Q: The target is the P-II family nitrogen regulator from Kiloniella laminariae: MSDKKQPKLVVIITESVIETTLLTDLEVLGVKGFTISDVRGRGHRGTRAGEWGIDGNIRIEIVCGESLSDQILAFLEQKYYDNYAMITYCSDVSVIRPEKFLG

The starting antibody Fv, numbered sequentially along its heavy (H:) and light (L:) chains, is: VH: QVQLQESGPGLVKPSETLSLTCTVSGGSMSLYLWSWIRQPPGKGLEWIGYINSQGTAYYNPSLRSRVTISVDTSKNQFSLKLSSVTAADTAVYYCARINLLYIGSPGVIDIWGQGTMVTVSS VL: DIQMTQSPSSLSASVGDRVTITCQASQDIERYLNWYQQKPGKAPKLLIYDASKLETGVPSRFSGSGSGTDFTFTISSLQPEDIATYYCQQMYGTEITFGLGTKVDIK

The predicted pose of the binder on its target:
Amino acid sequence: MSDKKQPKLVVIITESVIETTLLTDLEVLGVKGFTISDVRGRGHRGTRAGEWGIDGNIRIEIVCGESLSDQILAFLEQKYYDNYAMITYCSDVSVIRPEKFLG
Amino acid sequence: QVQLQESGPGLVKPSETLSLTCTVSGGSMSLYLWSWIRQPPGKGLEWIGYINSQGTAYYNPSLRSRVTISVDTSKNQFSLKLSSVTAADTAVYYCARINLLYIGSPGVIDIWGQGTMVTVSS
Amino acid sequence: DIQMTQSPSSLSASVGDRVTITCQASQDIERYLNWYQQKPGKAPKLLIYDASKLETGVPSRFSGSGSGTDFTFTISSLQPEDIATYYCQQMYGTEITFGLGTKVDIK
Repeated sequence: MSDKKQPKLVVIITESVIETTLLTDLEVLGVKGFTISDVRGRGHRGTRAGEWGIDGNIRIEIVCGESLSDQILAFLEQKYYDNYAMITYCSDVSVIRPEKFLG
Repeated sequence: QVQLQESGPGLVKPSETLSLTCTVSGGSMSLYLWSWIRQPPGKGLEWIGYINSQGTAYYNPSLRSRVTISVDTSKNQFSLKLSSVTAADTAVYYCARINLLYIGSPGVIDIWGQGTMVTVSS
Repeated sequence: DIQMTQSPSSLSASVGDRVTITCQASQDIERYLNWYQQKPGKAPKLLIYDASKLETGVPSRFSGSGSGTDFTFTISSLQPEDIATYYCQQMYGTEITFGLGTKVDIK
């Protein structure tokens, strides 16, 4: 399906220790650009044994089309959500020159 | 269960283009990578390239100038074109699935087709 | 490019012997190495992923170890059905490289 009408912002907040594997997965799924920042925070799952402290987290931001955003979310649920501390959400965004991001 | 089947001509003339299709049955192409791998007679495995369902492809650098991999999700198929072939391109060609869902691993080739022999000869 | 040096190229052993095959990567590939078995006339089959994890249904006599650049594949007690060629394969990043293979025979 075409995702050329509505750019999406996918935000992933997760453990920094998985950065290398996660970025490789995203690249081979078709993600062409992203922004990463180091972040601090505490989530509801921060009480899981040893997995999610305040430090050692990253935030990844991806602007892409709807089809790729759906694939990213489905992939993260299948591979990462049960195995790592992770929050992912998606929102509609307006961007300059949206065709650059819609594939 | 997912199965992969190669199809295409078994004989290709030198300097022409080798063209193969892999048909995927029993599953979706999304969230996987779809790869071509070849094996010359009596020799080892050589990765040719893979493509995702969005059309993004990665190729073996040694073959990149001659290789195009394409995907058609509406037919559940992906294809290989290898141009300007020589006798060195004679091999069994496999299509394969790379599964990204193995924990702690970027990708694992978990399903292979049966392979198809392609001979380059005048 | 990451090169994989697999040794030996071939070996013969008796039923029940311990068999060891090695792969050396030209750079640190962490644990991103898989092992495949290919019986004559057949497509390869995954045995071990992530250097040391057994694929479902693979007999426990197969094992793998290593990280970084040096990896080892072991058959603890060789069986007649293990006659095959074995390949290591890396996917560190987006490119895939196979070792040249090790042909295992029974003497």

A: All structures here, and all verdicts on whether a substitution helps binding, are computed rather than measured.

Q: Round 1 pairs H:Ile103Pro with L:Gly93Thr. The isoleucine rests against the target's Lys79 and Asn83, and the glycine grazes its Thr24. What happens?

A: The pair is predicted to be neutral, so the starting design remains the parent, the best so far on which each round builds. Proline makes no lasting target contact, and threonine only brushes Thr24. The isoleucine's packing appears dispensable.

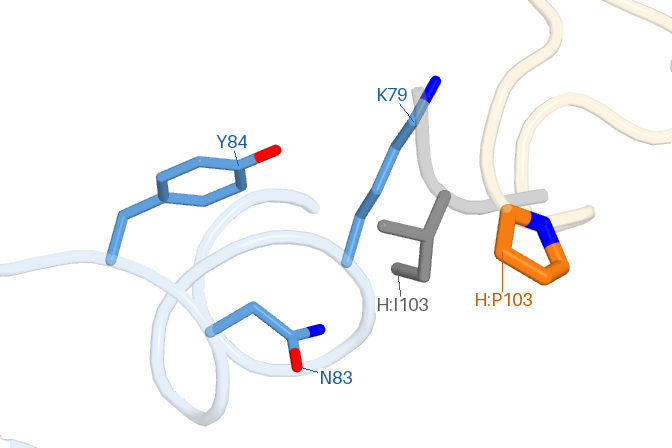
H:Ile103Pro near target Lys79, Asn83 and Tyr84, with the old side chain gray, the new one orange and target residues blue. These views use one predicted model apiece and draw its polar contacts as dashes; the text goes by what most predictions agree on, which may be fewer bonds.

Q: Round 2 makes H:Leu100Phe and H:Leu101Val in CDR-H3. H:Leu100 lies against target Val28, Leu29 and Phe75, with a backbone hydrogen bond to Lys79, while H:Leu101 meets Phe75 and Gln78. How do they fare?

A: They are strongly disfavored by the calculation and dropped. No reliable bound arrangement emerges. The ring may crowd the hydrophobic patch, or valine may fall short of it, but the effects cannot be separated.

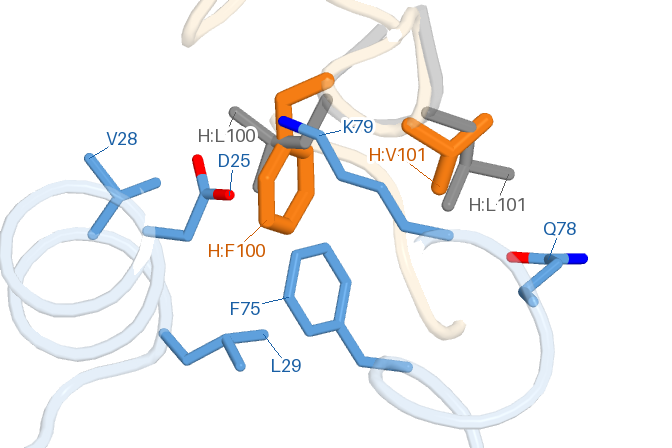
H:Leu100Phe and H:Leu101Val with target Val28, Leu29, Phe75, Gln78 and Lys79.

Q: In round 3, what does H:Thr56Leu do? This CDR-H2 threonine skims target Gly30 and Lys32.

A: It comes out level with the parent and is not kept. Leucine brushes Glu27 and Val28 as well, but all its contacts are glancing, so the extra hydrophobic surface probably goes unburied.

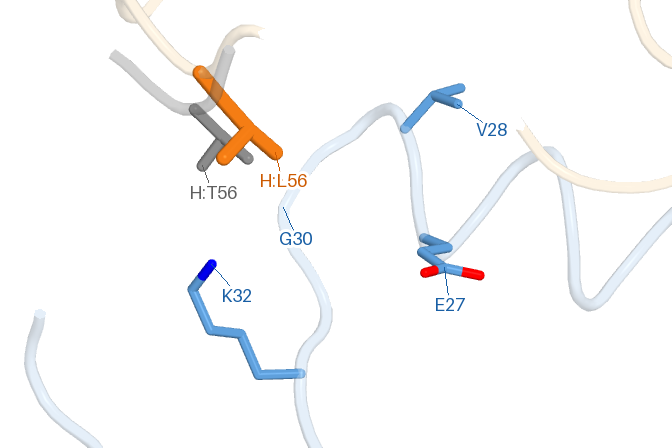
H:Thr56Leu beside target Glu27, Val28, Gly30 and Lys32.

Q: Round 4 combines H:Leu101Ile, at the contact with target Phe75 and Gln78, and H:Tyr102Lys, where tyrosine hardly reaches Lys79. What is the verdict?

A: The prediction is neutral, and the parent stays. Isoleucine keeps both of leucine's partners, and lysine remains as marginal as tyrosine. An aliphatic side chain of the same size seems to serve equally at H:101.

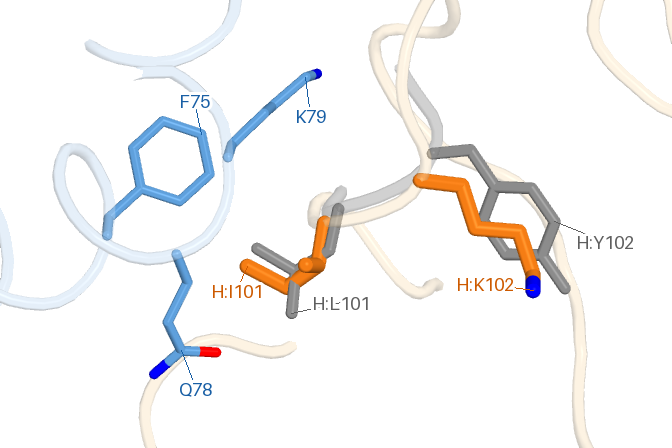
H:Leu101Ile and H:Tyr102Lys with target Phe75, Gln78 and Lys79.

Q: And round 5, L:Gly93Ala, at the CDR-L3 glycine that grazes target Thr24?

A: The calculation shows no real difference, so glycine is retained. Alanine also just brushes Thr24, suggesting that a methyl group fits but finds little to cover.

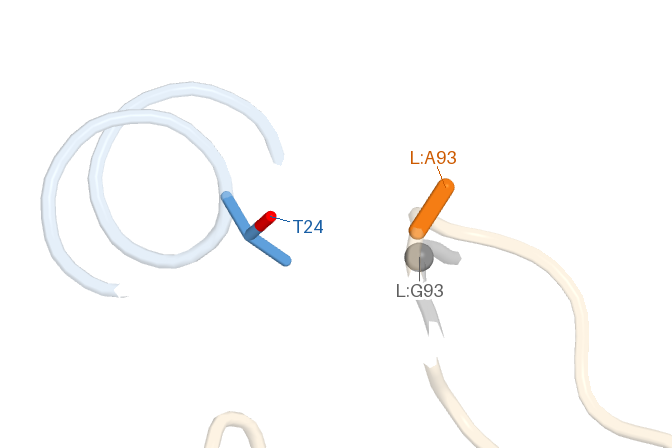
L:Gly93Ala next to target Thr24.

Q: Round 6 is H:Gln54Tyr. The glutamine hydrogen-bonds to target Ser67 and leans on Gln71. How does the ring compare?

A: It is predicted to be neutral and is set aside. Tyrosine gives up Ser67 but both packs against and hydrogen-bonds to Gln71, which loses its contact with H:Leu31. Gains and losses plausibly cancel.

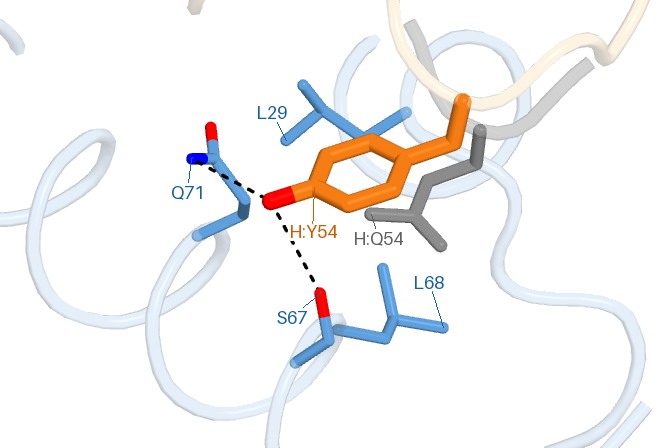
H:Gln54Tyr among target Leu29, Ser67, Leu68 and Gln71.

Q: Round 7 brings H:Tyr50Pro, replacing a ring that sits against target Val28. What follows?

A: The variant comes out behind in the prediction, so tyrosine stays. Proline has no stable contact with the target. It probably leaves Val28 less covered, and it may also disturb the strand leading into CDR-H2.

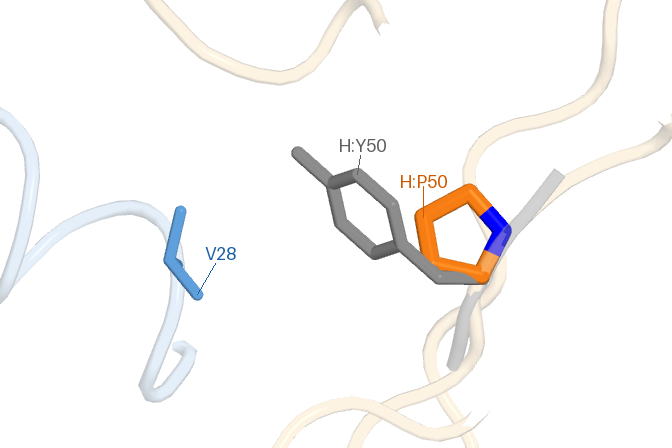
H:Tyr50Pro and target Val28.

Q: Round 8 joins H:Gln54Ser to H:Tyr58His. The glutamine contacts target Ser67 and Gln71, and the tyrosine hydrogen-bonds to the backbone of Glu27. Where does that land?

A: It is computed to be unfavorable and is discarded. Serine bonds to Gln71 instead of Ser67, and histidine merely skims Glu27 and Val28. H:Thr56 gains packing against Gly30, but H:Asn52 loses its bond to the Val28 backbone. A thinner hydrogen-bond network may be the cause, though neither substitution can be singled out.

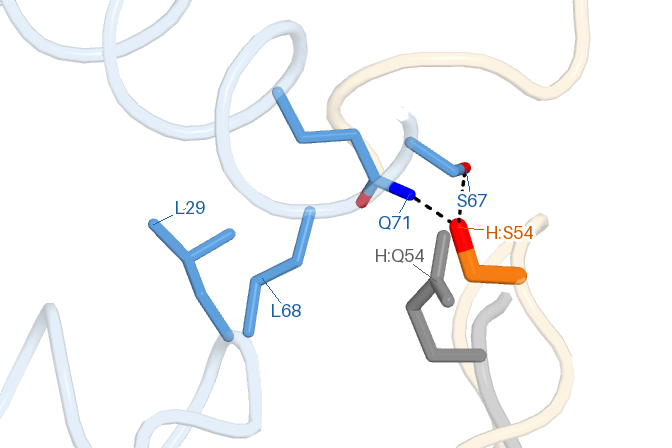
H:Gln54Ser with target Leu29, Ser67, Leu68 and Gln71.

Q: What about round 9, H:Tyr50Phe with H:Leu100Asp? Both old residues touch target Val28, and the leucine also meets Leu29, Phe75 and, through its backbone, Lys79.

A: This pair falls far behind in the prediction and is rejected. The antibody cannot be placed on the target with confidence. Burying a carboxylate among hydrophobic residues is costly, making aspartate the likelier cause, but this round does not isolate it.

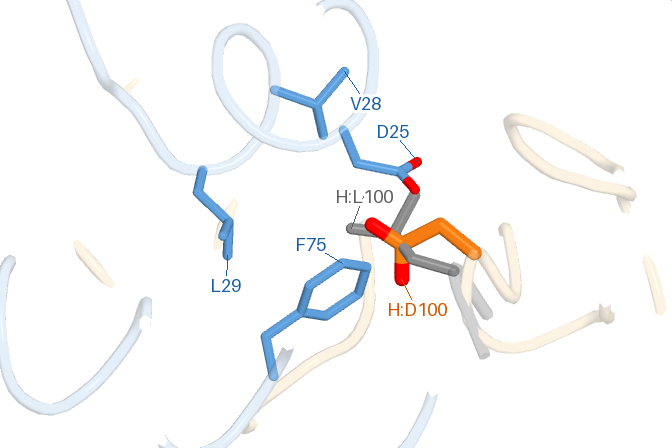
H:Leu100Asp with target Asp25, Val28, Leu29 and Phe75.

Q: Round 10 changes that same leucine on the hydrophobic patch, this time alone, as H:Leu100Asn. What is the result?

A: It is predicted to be neutral, leaving the parent in place. Asparagine keeps target Phe75 and the backbone bond to Lys79, but not Val28 or Leu29. H:Leu31 also loses Gln71, and L:Thr94 loses Val28. The contacts do not explain why this costs so little, but an uncharged residue near leucine's size is evidently tolerated.

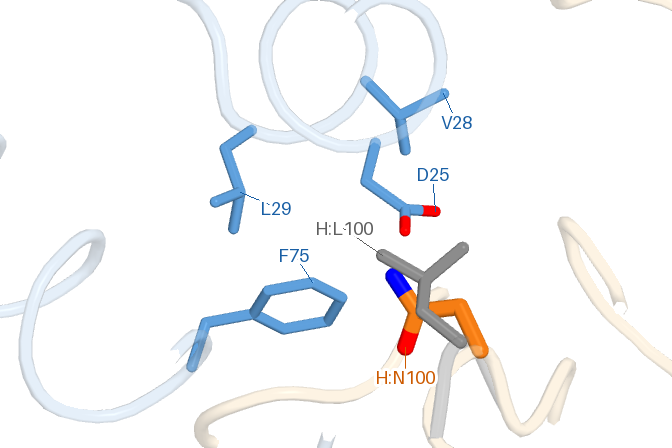
H:Leu100Asn facing target Asp25, Val28, Leu29 and Phe75.

Q: Round 11 has H:Asn52Ile and H:Ser105Glu. The asparagine hydrogen-bonds to the target backbone at Val28 and Leu29, and the serine's backbone bonds to Lys79. How does it go?

A: The calculation heavily disfavors the pair, which is abandoned, and yields no trustworthy complex. Isoleucine cannot make asparagine's side-chain hydrogen bonds, a plausible cause, although glutamate's charge and bulk could also matter.

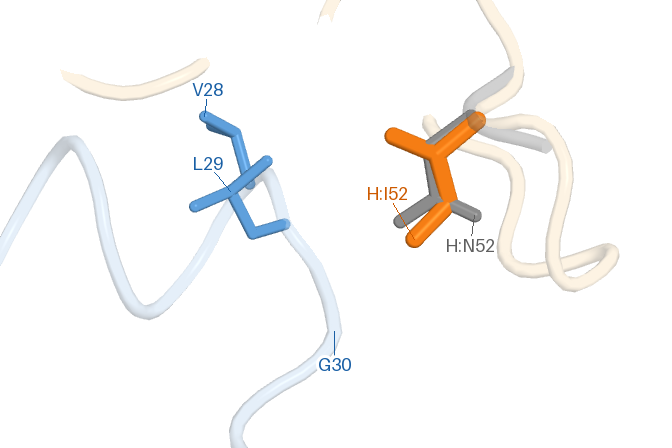
H:Asn52Ile laid onto the parent's pose, with target Val28, Leu29 and Gly30.

Q: Round 12 takes H:Tyr102Lys by itself, at the faint contact with target Lys79. Does it matter?

A: The computed outcome is essentially unchanged, and tyrosine remains. Lysine scarcely touches Lys79, and H:Ile103 stops packing against that residue. As in round 4, the H:102 side chain seems to contribute little.

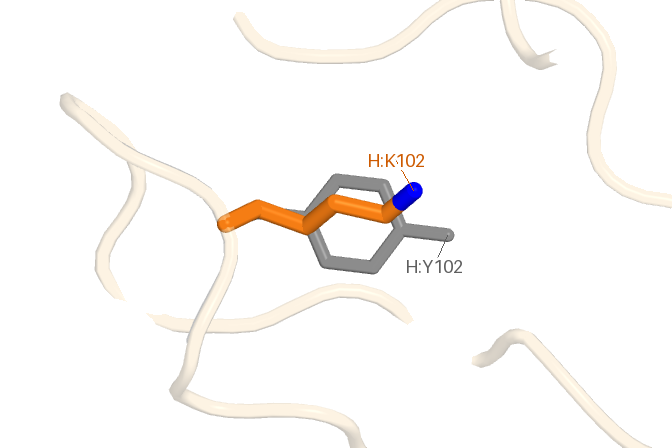
H:Tyr102Lys, with no target residue near enough to be drawn.

Q: Round 13 couples H:Tyr50Phe, on target Val28, with L:Gly93Ser, at the fringe of Thr24. What is predicted?

A: A tie with the parent, which is kept. Phenylalanine still covers Val28, although L:Thr94 slips off it, and serine only grazes Thr24. The ring at H:50 appears to matter more than its hydroxyl, which points further to aspartate as the problem in round 9.

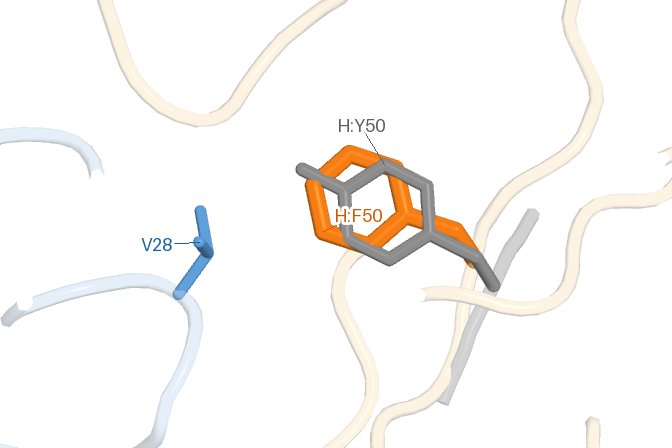
H:Tyr50Phe beside target Val28.

Q: In round 14, H:Ser30Arg replaces a CDR-H1 serine that just reaches target Gln71. With what effect?

A: It is computed to be neutral and is not adopted. Arginine engages Gln71 no more closely, and H:Leu100 loses its packing against Leu29. The long side chain likely stays mostly in solvent.

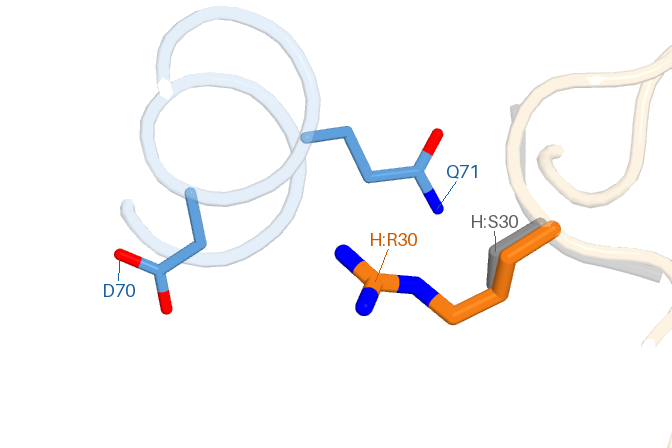
H:Ser30Arg near target Asp70 and Gln71.

Q: Round 15 is H:Leu100Ile, at the leucine touching target Val28, Leu29 and Phe75 and bonded to Lys79. How does the isomer do?

A: It comes out ahead in the prediction and becomes the parent. Isoleucine keeps Val28, Phe75 and the backbone bond to Lys79, though not Leu29 in this model, and H:Thr56 settles against Gly30. Branching closer to the backbone may seat the loop better, but the contacts alone do not clearly explain the gain.

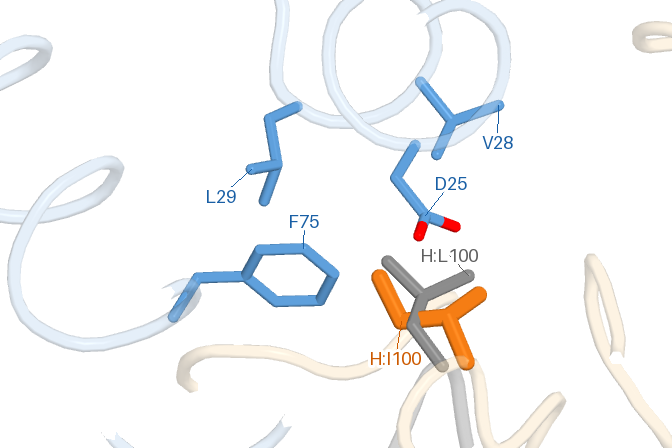
H:Leu100Ile with target Asp25, Val28, Leu29 and Phe75.

Q: Round 16 adds H:Leu33Ala and H:Pro106Lys. The leucine rests on target Val28, while the proline skims Thr24 and Asp25. What comes of it?

A: The pair is predicted to be beneficial, and both join H:Ile100 in the new parent. Lysine lies along target Thr20, Thr21 and Thr24, hydrogen-bonding to Thr24. Alanine hardly touches Val28, yet H:Asn52 gains packing against Leu29, and H:Gln54 against Ser67 and Leu68. Lysine's reach may extend the interface while the smaller alanine lets CDR-H2 approach, but the credit cannot be divided.

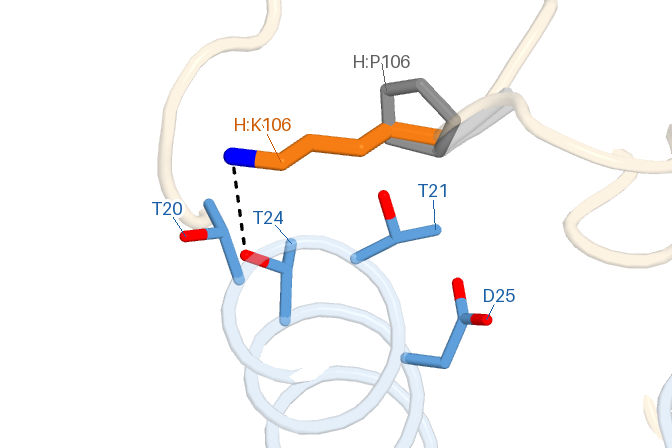
H:Pro106Lys with target Thr20, Thr21, Thr24 and Asp25.

Q: Round 17 introduces H:Leu31Phe and H:Gln54Trp. The leucine contacts target Gln71, Ala74 and Phe75. The glutamine lies against Ser67, Leu68 and Gln71 and bonds to Ser67. How does this compare?

A: It is disfavored by the calculation, so the parent stands. Phenylalanine keeps Ala74 and Phe75, and tryptophan keeps only Leu68. Elsewhere, H:Ile103 picks up Tyr84 and L:Tyr32 picks up Thr20, which apparently does not make up for the lost contacts with Ser67 and Gln71. Either ring could be responsible.

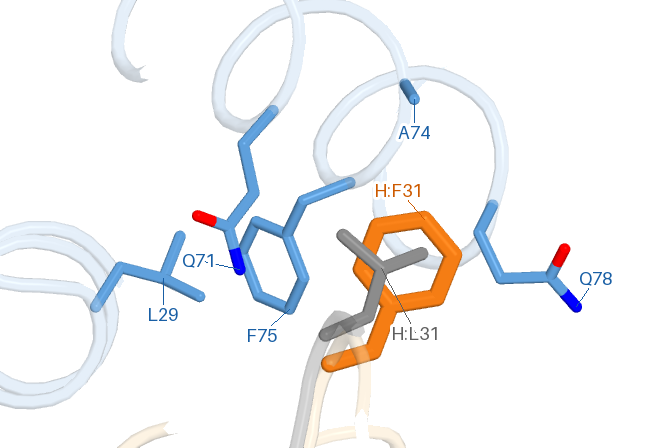
H:Leu31Phe among target Leu29, Gln71, Ala74, Phe75 and Gln78.

Q: Round 18 makes H:Leu31His and H:Ile100Val. In the current parent, the leucine meets target Gln71, Ala74 and Phe75, and the isoleucine meets Val28, Leu29 and Phe75, with its backbone bonded to Lys79. What happens?

A: The pair is computed to be highly unfavorable and is not kept. Histidine loses Gln71 and valine loses Leu29, while their other contacts persist and H:Gln54 gains a hydrogen bond to Gln71. Poorer hydrophobic filling around Phe75 may contribute, but these modest shifts do not fully explain so large a drop or show which substitution causes it.

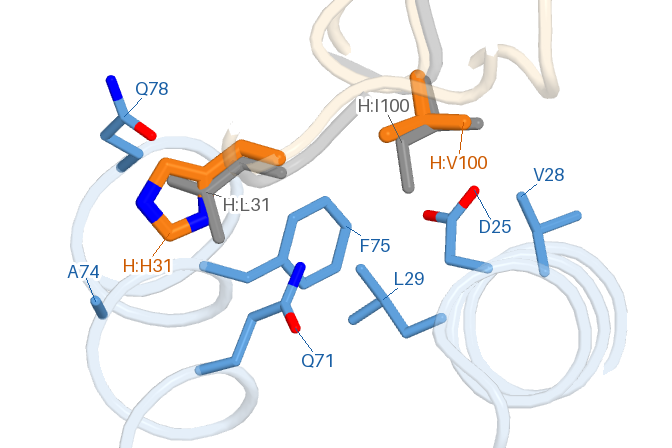
H:Ile100Val and H:Leu31His with target Val28, Leu29, Gln71, Ala74 and Phe75.

Q: Which design is best overall?

A: The one from round 16, carrying H:Leu33Ala, H:Leu100Ile and H:Pro106Lys. It comes out far ahead of the start in the prediction, with a confidently modelled interface. Its sequence is: VH: QVQLQESGPGLVKPSETLSLTCTVSGGSMSLYAWSWIRQPPGKGLEWIGYINSQGTAYYNPSLRSRVTISVDTSKNQFSLKLSSVTAADTAVYYCARINILYIGSKGVIDIWGQGTMVTVSS VL: DIQMTQSPSSLSASVGDRVTITCQASQDIERYLNWYQQKPGKAPKLLIYDASKLETGVPSRFSGSGSGTDFTFTISSLQPEDIATYYCQQMYGTEITFGLGTKVDIK

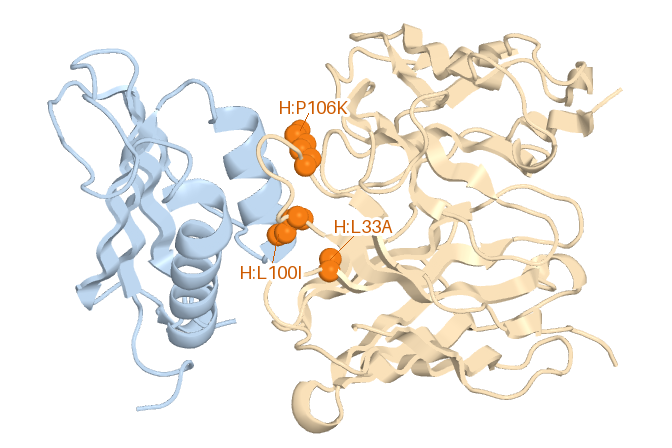
The whole final complex, with the target pale blue, the binder pale orange and side chains that differ from the start as orange spheres.

Q: What does this target want from a binder?

A: The predictions favor well-fitted hydrophobic cover of target Val28, Leu29 and Phe75: isoleucine at H:100, leucine at H:31, leucine or isoleucine at H:101, and an aromatic ring at H:50. Around that patch, the favored design hydrogen-bonds through H:Asn52 and H:Tyr58 to the target backbone, H:Ser53 to Gln71, H:Gln54 to Ser67, L:Tyr32 to Thr21, and the CDR-H3 backbone to Lys79. A long lysine at H:106, reaching the target's helical threonines, is favored together with a small alanine at H:33.

The substitutions tried at H:30, H:56, H:102, H:103 and L:93 make little predicted difference. The calculations argue against proline at H:50 and, on evidence from paired substitutions only, against aspartate, phenylalanine or valine at H:100, rings at H:31, and giving up the hydrogen bonds of H:Asn52 and H:Tyr58.